User: An isoleucine juts from a helix of the target, an ANTAR domain-containing protein from Nocardiaceae, where a 93-residue minibinder is modelled to sit.

Target: MTSRGPASRTDLDIATGVLVGVRGGSVAQAVEDLLATARDNRVSLFELSRTVITIAEGRDGGEPETRRVALARWGTALATEEELIGS

Starting binder: PTPEEVLRALLSYRSKSVKRVLRSALRGLIKAVRNGGDVREVANKAIRDLVEVGAKEGFGTMFFFHAFRMERMLLVLADRGKIKELEKLEKLV

Computed backbone of the complex, before any changes:
Amino acid sequence: MTSRGPASRTDLDIATGVLVGVRGGSVAQAVEDLLATARDNRVSLFELSRTVITIAEGRDGGEPETRRVALARWGTALATEEELIGS
Amino acid sequence: PTPEEVLRALLSYRSKSVKRVLRSALRGLIKAVRNGGDVREVANKAIRDLVEVGAKEGFGTMFFFHAFRMERMLLVLADRGKIKELEKLEKLV
């Protein structure tokens, strides 16, 4: 994982697949959701994408503010029940 | 779509690495269900490995869509103790 380098366009493609895969909808809708969320919360689109992947993989980490944004927007769809109830 | 259809979509990429990860994941989930192991941890490892394979081999958004859908379906089957259904899927890999 650490060898993948910084967040990039690949992370956007993967995160788009994550969102369509876990909640349905179109690729275009998932991309627009990521873009709007990044813009509205003033976080990097690629870092937000990387963070969505990290949460969906069941990993801790990512920038704390970006993780908070991702969980606020997609937490129910991405996170386990333990993350939603506990810490 | 059914778990079989999603699995076949992943297998359509004709990647030996994808097959290896899926086979390992299915065997791991079957073992975890039988022994009361941590099915979520097995599924998380499987999806991490699939993401790594997909990124390395340059697969696009549709691969990751199928990969995460598969992981969710397998986790549901494992949480419900559906060993026969997991074994059916394993035989396809």
């Amino acid at each position: 994982m650490t060898s993948r380098g910084p967040a990039s366009r690949t992370d956007l493609d993967i995160a788009t697949g994550v969102l369509v895969g876990v909640r349905g909808g179109s690729v275009a809708q998932a991309v627009e959701d990521l873009l709007a969320t990044a813009r509205d919360n003033r976080v990097s689109l690629f870092e937000l994408s990387r963070t969505v992947i990290t949460i969906a993989e069941g990993r801790d980490g990512g920038e704390p503010e970006t993780r908070r944004v991702a969980l606020a927007r997609w937490g129910t769809a991405l996170a386990t029940e333990e993350e939603l109830i506990g810490s | 779509p059914t778990p079989e259809e999603v699995l076949r979509a992943l297998l359509s990429y004709r990647s030996k690495s994808v097959k290896r990860v899926l086979r390992s994941a299915l065997r791991g989930l079957i073992k975890a269900v039988r022994n009361g192991g941590d099915v979520r941890e097995v599924a998380n490892k499987a999806i991490r490995d699939l993401v790594e394979v997909g990124a390395k081999e340059g697969f696009g958004t549709m691969f990751f869509f199928h990969a995460f859908r598969m992981e969710r379906m397998l986790l549901v089957l494992a949480d419900r103790g559906k060993i026969k259904e997991l074994e059916k899927l394993e035989k396809l890999v």

How are substitutions in the binder judged?

Advisor: Structures and binding changes alike come from computer prediction, with nothing measured at the bench. Each round builds on the best design so far and is compared with it.

User: Should Phe64Trp with Arg72Leu be considered a gain-of-binding variant?

Advisor: No, it is predicted to lose binding. In the starting binder's helix 4, Phe64 rests on target Ile14, while Arg72 meets target Val22 and hydrogen-bonds to the Ala77 backbone. A leucine side chain cannot make that bond, but the variant has no reliable placement, so the cause is uncertain.

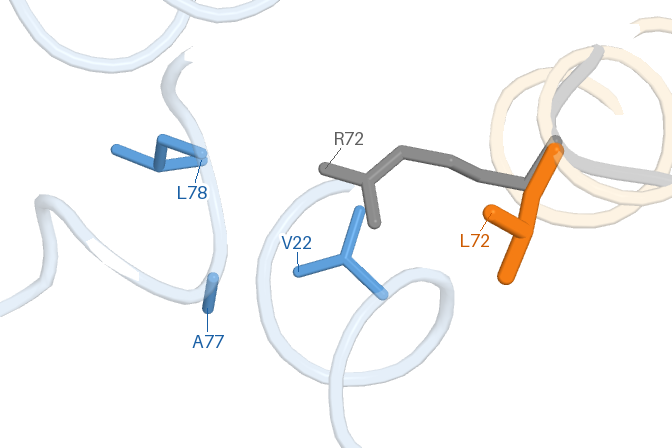
Arg72Leu is overlaid on the earlier pose, with the old side chain gray, the new one orange, and target Val22, Ala77 and Leu78 blue. Each close-up shows one of several predicted models, with close polar atoms joined by dashes; only those that persist from model to model count as bonds in the text.

User: Does Ala55Met with Phe64Tyr hurt or help?

Advisor: It helps greatly in the prediction, and both are carried forward. Ala55, in helix 3, only grazes the target, whereas methionine lies against target Arg4 and Ile14. Tyr64 keeps the Ile14 contact, though binder Val51 loses it. Methionine's reach plausibly fills a gap, but neither substitution is tested alone.

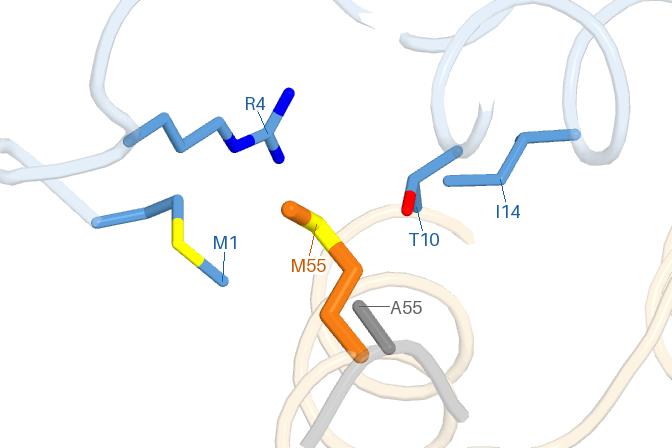
Ala55Met is shown with target Arg4, Thr10 and Ile14.

User: Would Thr61Arg with Tyr64Glu be a step backward?

Advisor: Yes, predicted binding worsens sharply, leaving no trustworthy pose. Thr61 touches target Thr16 and hydrogen-bonds to the Asp13 backbone. Arginine may crowd that spot, while glutamate would put charge against the target's nonpolar Ile14.

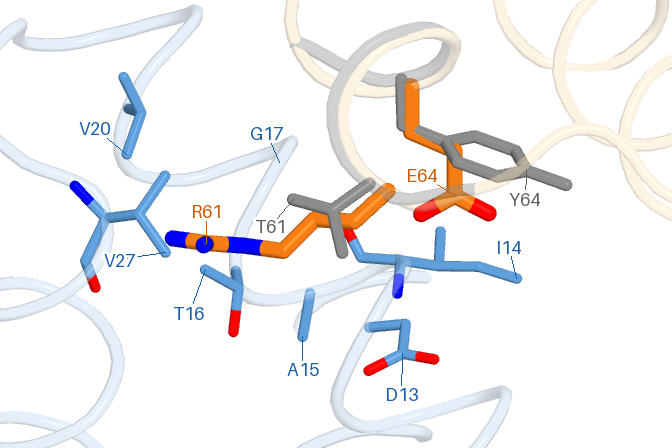
Thr61Arg and Tyr64Glu are overlaid on the earlier pose near target Asp13, Ile14 and Thr16.

User: Is Phe68Val with Asp79Lys expected to keep, gain or lose binding?

Advisor: It is expected to gain, and both are kept. In helix 4, Val68 still meets target Val18 and trades Val22 and Ala56 for Gly21. Asp79 has no stable partner, but lysine forms a salt bridge with target Glu81. Either change may outweigh binder Arg48's lost hydrogen bond to target Gly58.

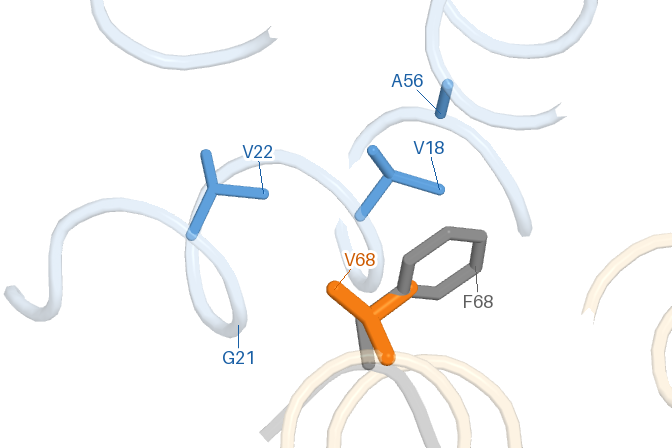
Phe68Val is shown with target Val18, Gly21, Val22 and Ala56.

User: How would you describe the impact of Arg69Gln with Arg72Asn?

Advisor: Strongly negative, by prediction. Position 69 skims target Gly21 either way. Arg72 hydrogen-bonds to the target backbone at Ala77 and Leu78, whereas asparagine only brushes Gly21 and Val22, suggesting it is too short.

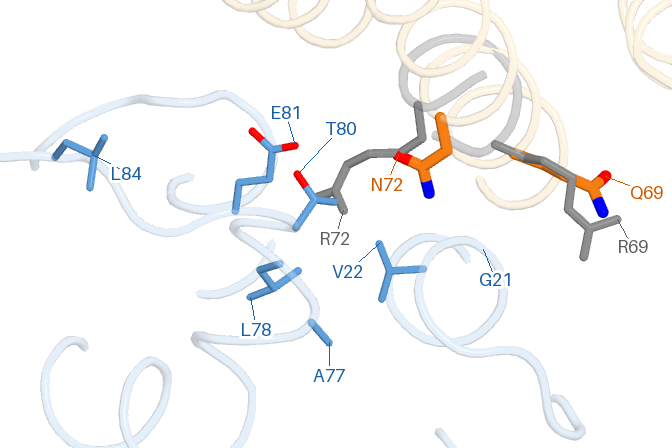
Arg72Asn and Arg69Gln are shown with target Gly21, Val22, Ala77 and Leu78.

User: Does Arg72Pro with Leu75Gln count as a gain?

Advisor: No, the computed loss is large, and the binder cannot be placed with confidence. The pair removes Arg72's hydrogen-bonding group and the leucine lying against target Glu81. Proline may also distort helix 4.

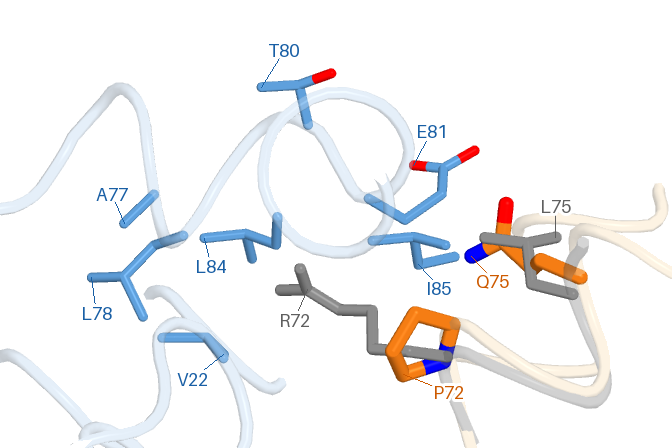
Arg72Pro and Leu75Gln are overlaid on the earlier pose near target Val22, Leu78 and Glu81.

User: Say whether Arg14Lys with Met55Val hurts or helps.

Advisor: It is predicted to hurt. Binder position 14, in a loop, makes no lasting contact either way. Valine hardly reaches target Arg4 and Ile14, and binder Glu52 loses a salt bridge to Arg4. The shortening at 55 is the likelier cause.

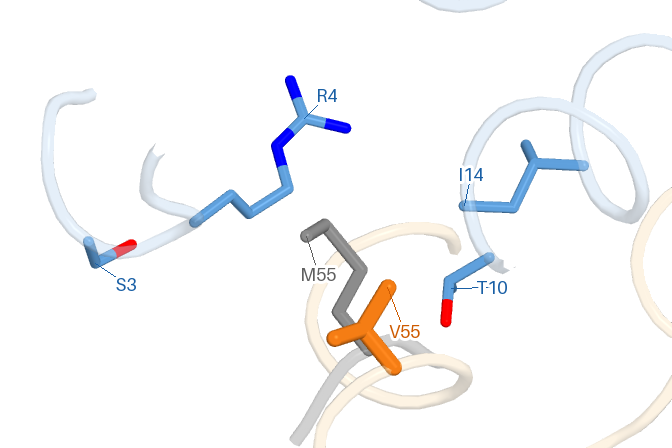
Met55Val is shown with target Arg4, Thr10 and Ile14.

User: Would Ile47Val with Tyr64Ile set the binder back?

Advisor: Yes, modelled binding falls steeply, with no dependable pose. Ile47, in helix 3, leans on target Glu57, and Tyr64 on target Ile14. The replacements may fit those surfaces poorly, but their effects cannot be separated.

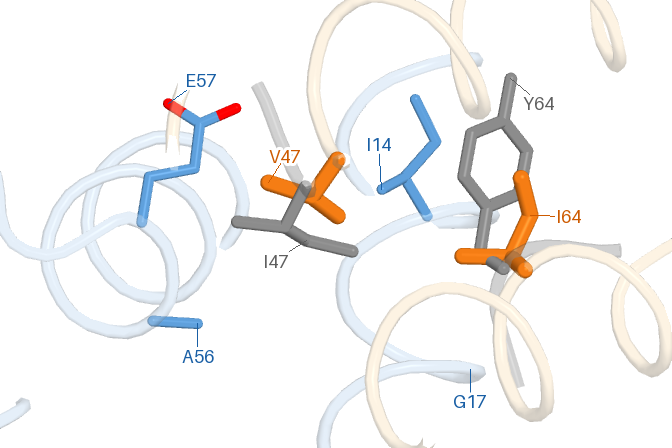
Tyr64Ile and Ile47Val are shown with target Ile14, Gly17, Ala56 and Glu57.

User: Should Arg48Trp with Tyr64Ile keep, gain or lose binding?

Advisor: It is expected to lose heavily, again without a credible placement. Helix 3's Arg48 lies along target Glu57 and Arg59 and hydrogen-bonds to the Glu57 backbone, which bulky tryptophan may disturb. Tyr64Ile is shared with the previous round, making it a suspect.

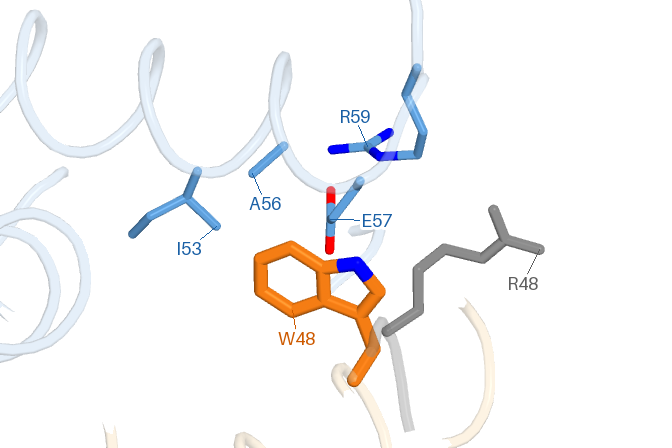
Arg48Trp is shown with target Ala56, Glu57 and Arg59.

User: What is the impact of Asn44Tyr with Lys79Arg?

Advisor: Negligible in the prediction, so neither is kept. Tyrosine extends position 44's contact from target Glu57 to Ala56 and Gly58, while Arg79 exchanges the salt bridge with target Glu81 for contact with Ile85. These changes may cancel.

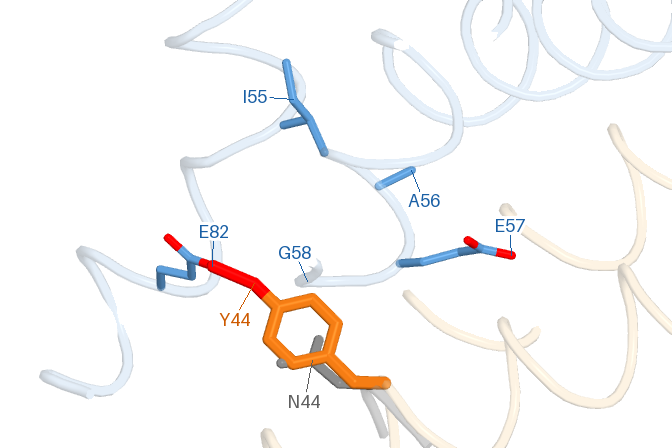
Asn44Tyr is shown with target Ala56, Glu57 and Gly58.

User: Is Met62Gly with Arg72Ala a gain-of-binding variant?

Advisor: No, predicted binding is far weaker. Ala72 touches target Ile85 but gives up Val22 and the backbone bonds. Binder Lys79 switches from target Glu81 to Glu82, and binder Glu52 loses its bridge to target Arg4. Position 62 has no firm contact either way, though glycine may loosen helix 4.

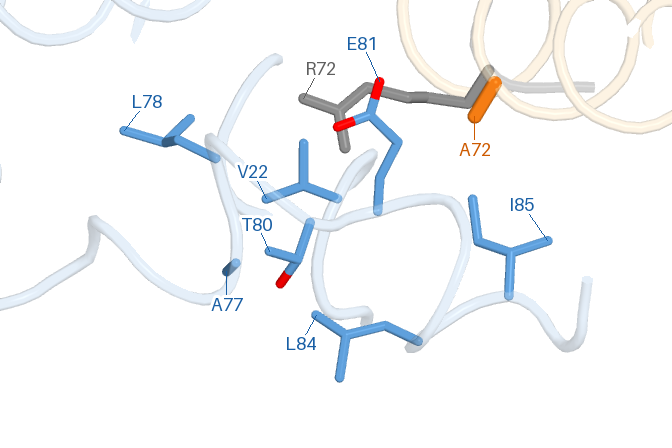
Arg72Ala is shown with target Val22, Ala77, Leu78 and Ile85.

User: Does Asn44Gln with Phe65Ala help or hurt?

Advisor: It helps predicted binding, and both join the best design so far. Gln44 meets target Glu57 more lightly than asparagine does, and Ala65 keeps target Gly17 and Val20 but releases Gly21. Binder Met62 now reaches target Val20, binder Tyr64 meets Gly17, and binder Arg48 regains its bond to target Gly58. A small side chain may let helix 4 settle against this glycine-rich face, though Phe65Ala is not tested alone.

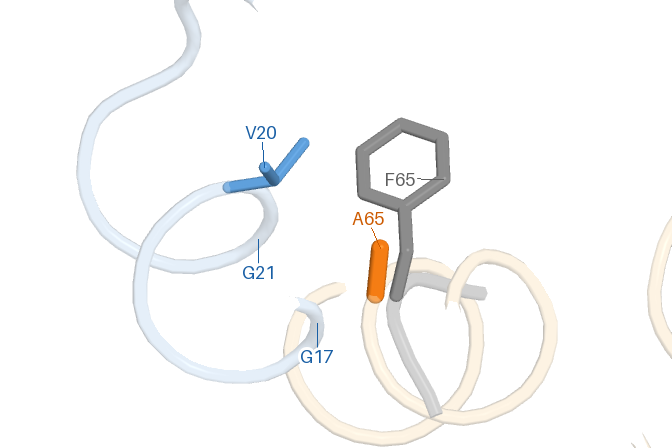
Phe65Ala is shown with target Gly17, Val20 and Gly21.

User: Would Glu52Arg with Arg72Ile be a step backward?

Advisor: Yes, computed binding worsens. Ile72 retains target Val22 but not the bonds to Ala77 and Leu78. Position 52 loses its faint contact with target Ser3 and Arg4, perhaps because the arginines repel.

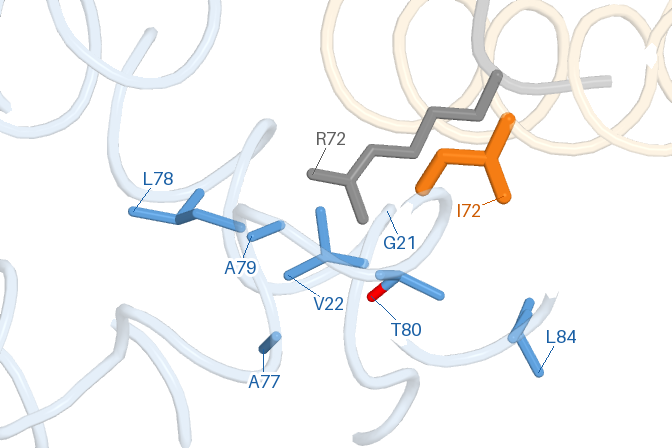
Arg72Ile is shown with target Val22, Ala77 and Leu78.

User: Is Ile47Pro with Met55Glu likely to keep, gain or lose binding?

Advisor: A large loss is expected. Glu55 leaves target Arg4 and Ile14 for Thr10, position 47 loses its light touch on target Ala56 and Glu57, and binder Arg48's backbone bonds disappear. Proline may bend helix 3, and glutamate probably suits the isoleucine surface poorly.

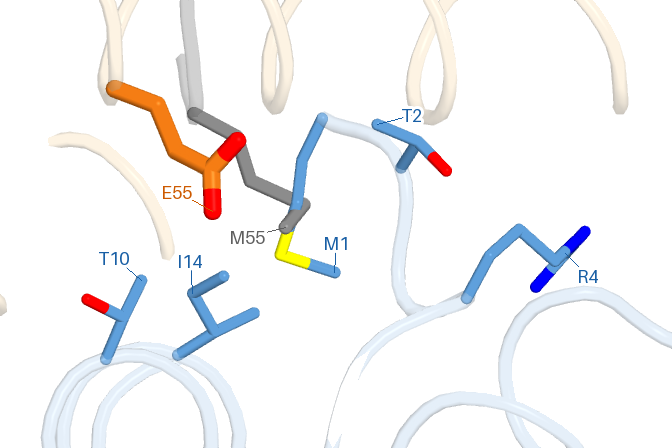
Met55Glu is shown with target Arg4, Thr10 and Ile14.

User: How would you describe the effect of Arg48His with Tyr64Ala?

Advisor: Negligible, the predictions suggest, and neither is adopted. His48 stays against target Glu57 and Arg59, replacing the backbone bonds with a hydrogen bond to target Arg4. Ala64 still meets target Ile14 and Gly17, so a ring seems dispensable there, at least in this pairing.

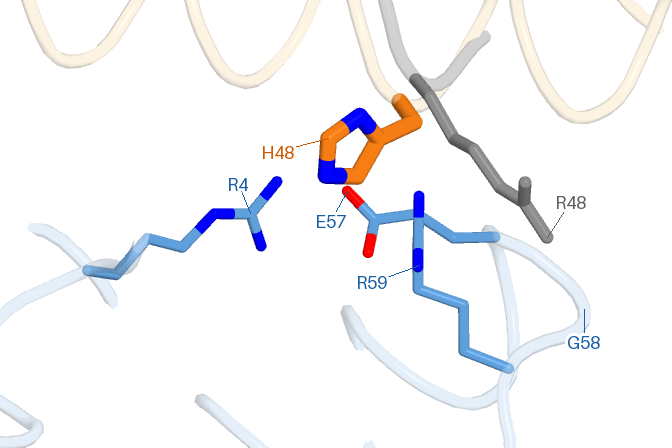
Arg48His is shown with target Arg4, Glu57, Gly58 and Arg59.

User: Should Tyr64Leu with Arg80Tyr be considered a gain?

Advisor: No, modelled binding drops greatly. Leu64 keeps target Ile14 and Gly17, and position 80 goes from no stable contact to grazing target Ile85. Binder Val51, Met62 and Arg69 slip off target Ile14, Val20 and Gly21, respectively, but other contacts form. The contacts do not readily explain so large a loss.

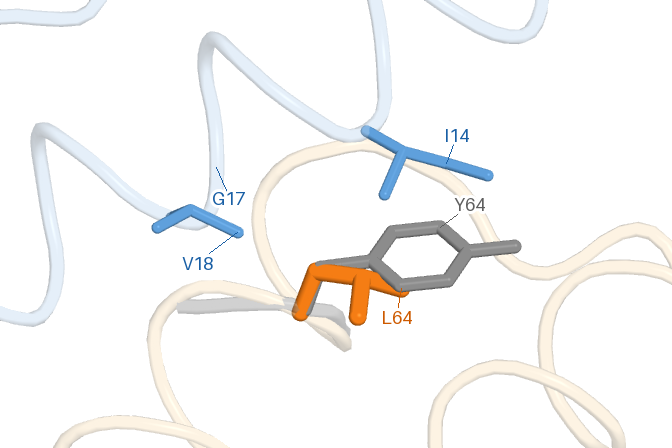
Tyr64Leu is shown with target Ile14, Gly17 and Val18.

User: Say whether Arg48Ala with Leu75Asp hurts or helps.

Advisor: It hurts, by prediction. Ala48 still touches target Glu57 but loses the backbone bonds to Glu57 and Gly58. Leu75 has no settled contact in this design, while aspartate brings negative charge near target Glu81. Both could contribute.

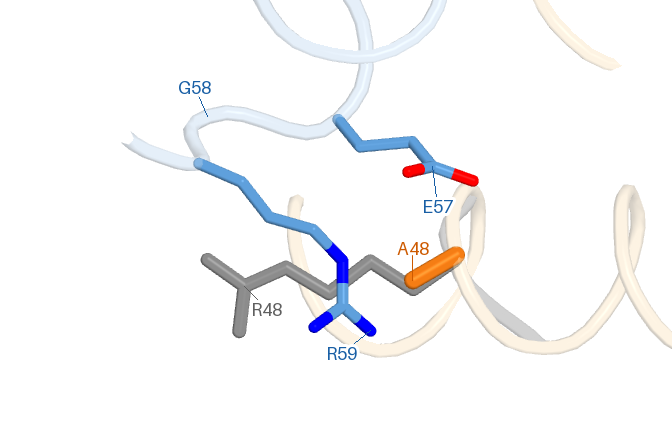
Arg48Ala is shown with target Glu57, Gly58 and Arg59.

User: Would Arg40His with Arg72Phe be a setback?

Advisor: Yes, predicted binding declines. Histidine gives up Arg40's salt bridge from helix 3 to target Glu81. Phe72 merely brushes target Thr80, losing arginine's hold on Val22, Ala77 and Leu78, so bulk alone seems a poor replacement.

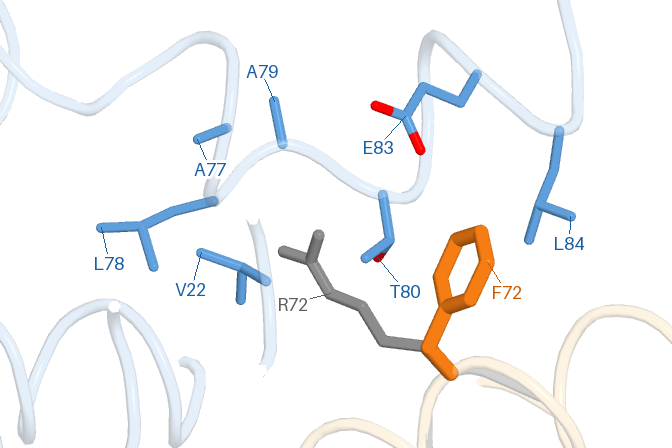
Arg72Phe is shown with target Val22, Ala77, Leu78 and Thr80.

User: Is Val68Leu with Arg69Pro expected to keep, gain or lose binding?

Advisor: It is expected to lose binding. Leu68 adds target Val22 to Val18, and Pro69 stays on target Gly21, but binder Val51, Met62 and Arg72 lose target Ile14, Val20 and Val22, respectively. Leucine may displace Arg72, or proline may strain helix 4.

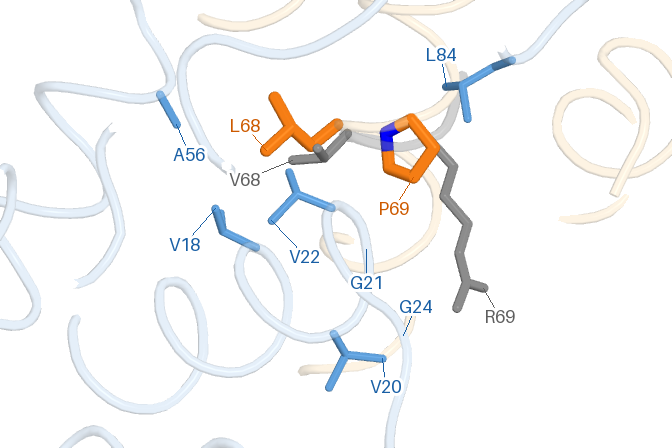
Val68Leu and Arg69Pro are shown with target Val18, Gly21 and Val22.

User: Which design is best overall?

Advisor: The one carrying Asn44Gln, Ala55Met, Phe64Tyr, Phe65Ala, Phe68Val and Asp79Lys. It is predicted to bind far better than the start, with a confidently modelled interface.

Final binder: PTPEEVLRALLSYRSKSVKRVLRSALRGLIKAVRNGGDVREVAQKAIRDLVEVGMKEGFGTMFYAHAVRMERMLLVLAKRGKIKELEKLEKLV

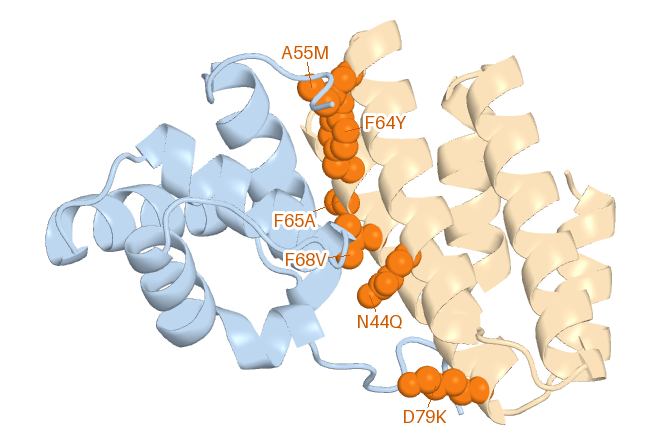
The final complex shows the target in pale blue, the binder in pale orange, and side chains that differ from the start as orange spheres.

User: What does this target want from a binder?

Advisor: Substitutions come in pairs here, so individual preferences are inferences. The predictions most consistently favor arginine at binder position 72, lying on target Val22 and bonding to the backbone of Ala77 and Leu78. Every variant replacing it fares worse.

They also favor a long, nonpolar methionine at 55 against target Arg4 and Ile14, and compact side chains at 65 and 68 facing target Gly17, Val18 and Val20. Tyrosine suits 64, with alanine tolerated alongside His48. Around this core, binder Thr61 bonds to the target backbone at Asp13, binder Arg48 does so at Glu57 and Gly58, and binder Arg40 pairs with target Glu81.

The predictions disfavor variants with proline in helix 3 or 4, isoleucine or leucine at 64, or acidic side chains facing target Ile14 or Glu81.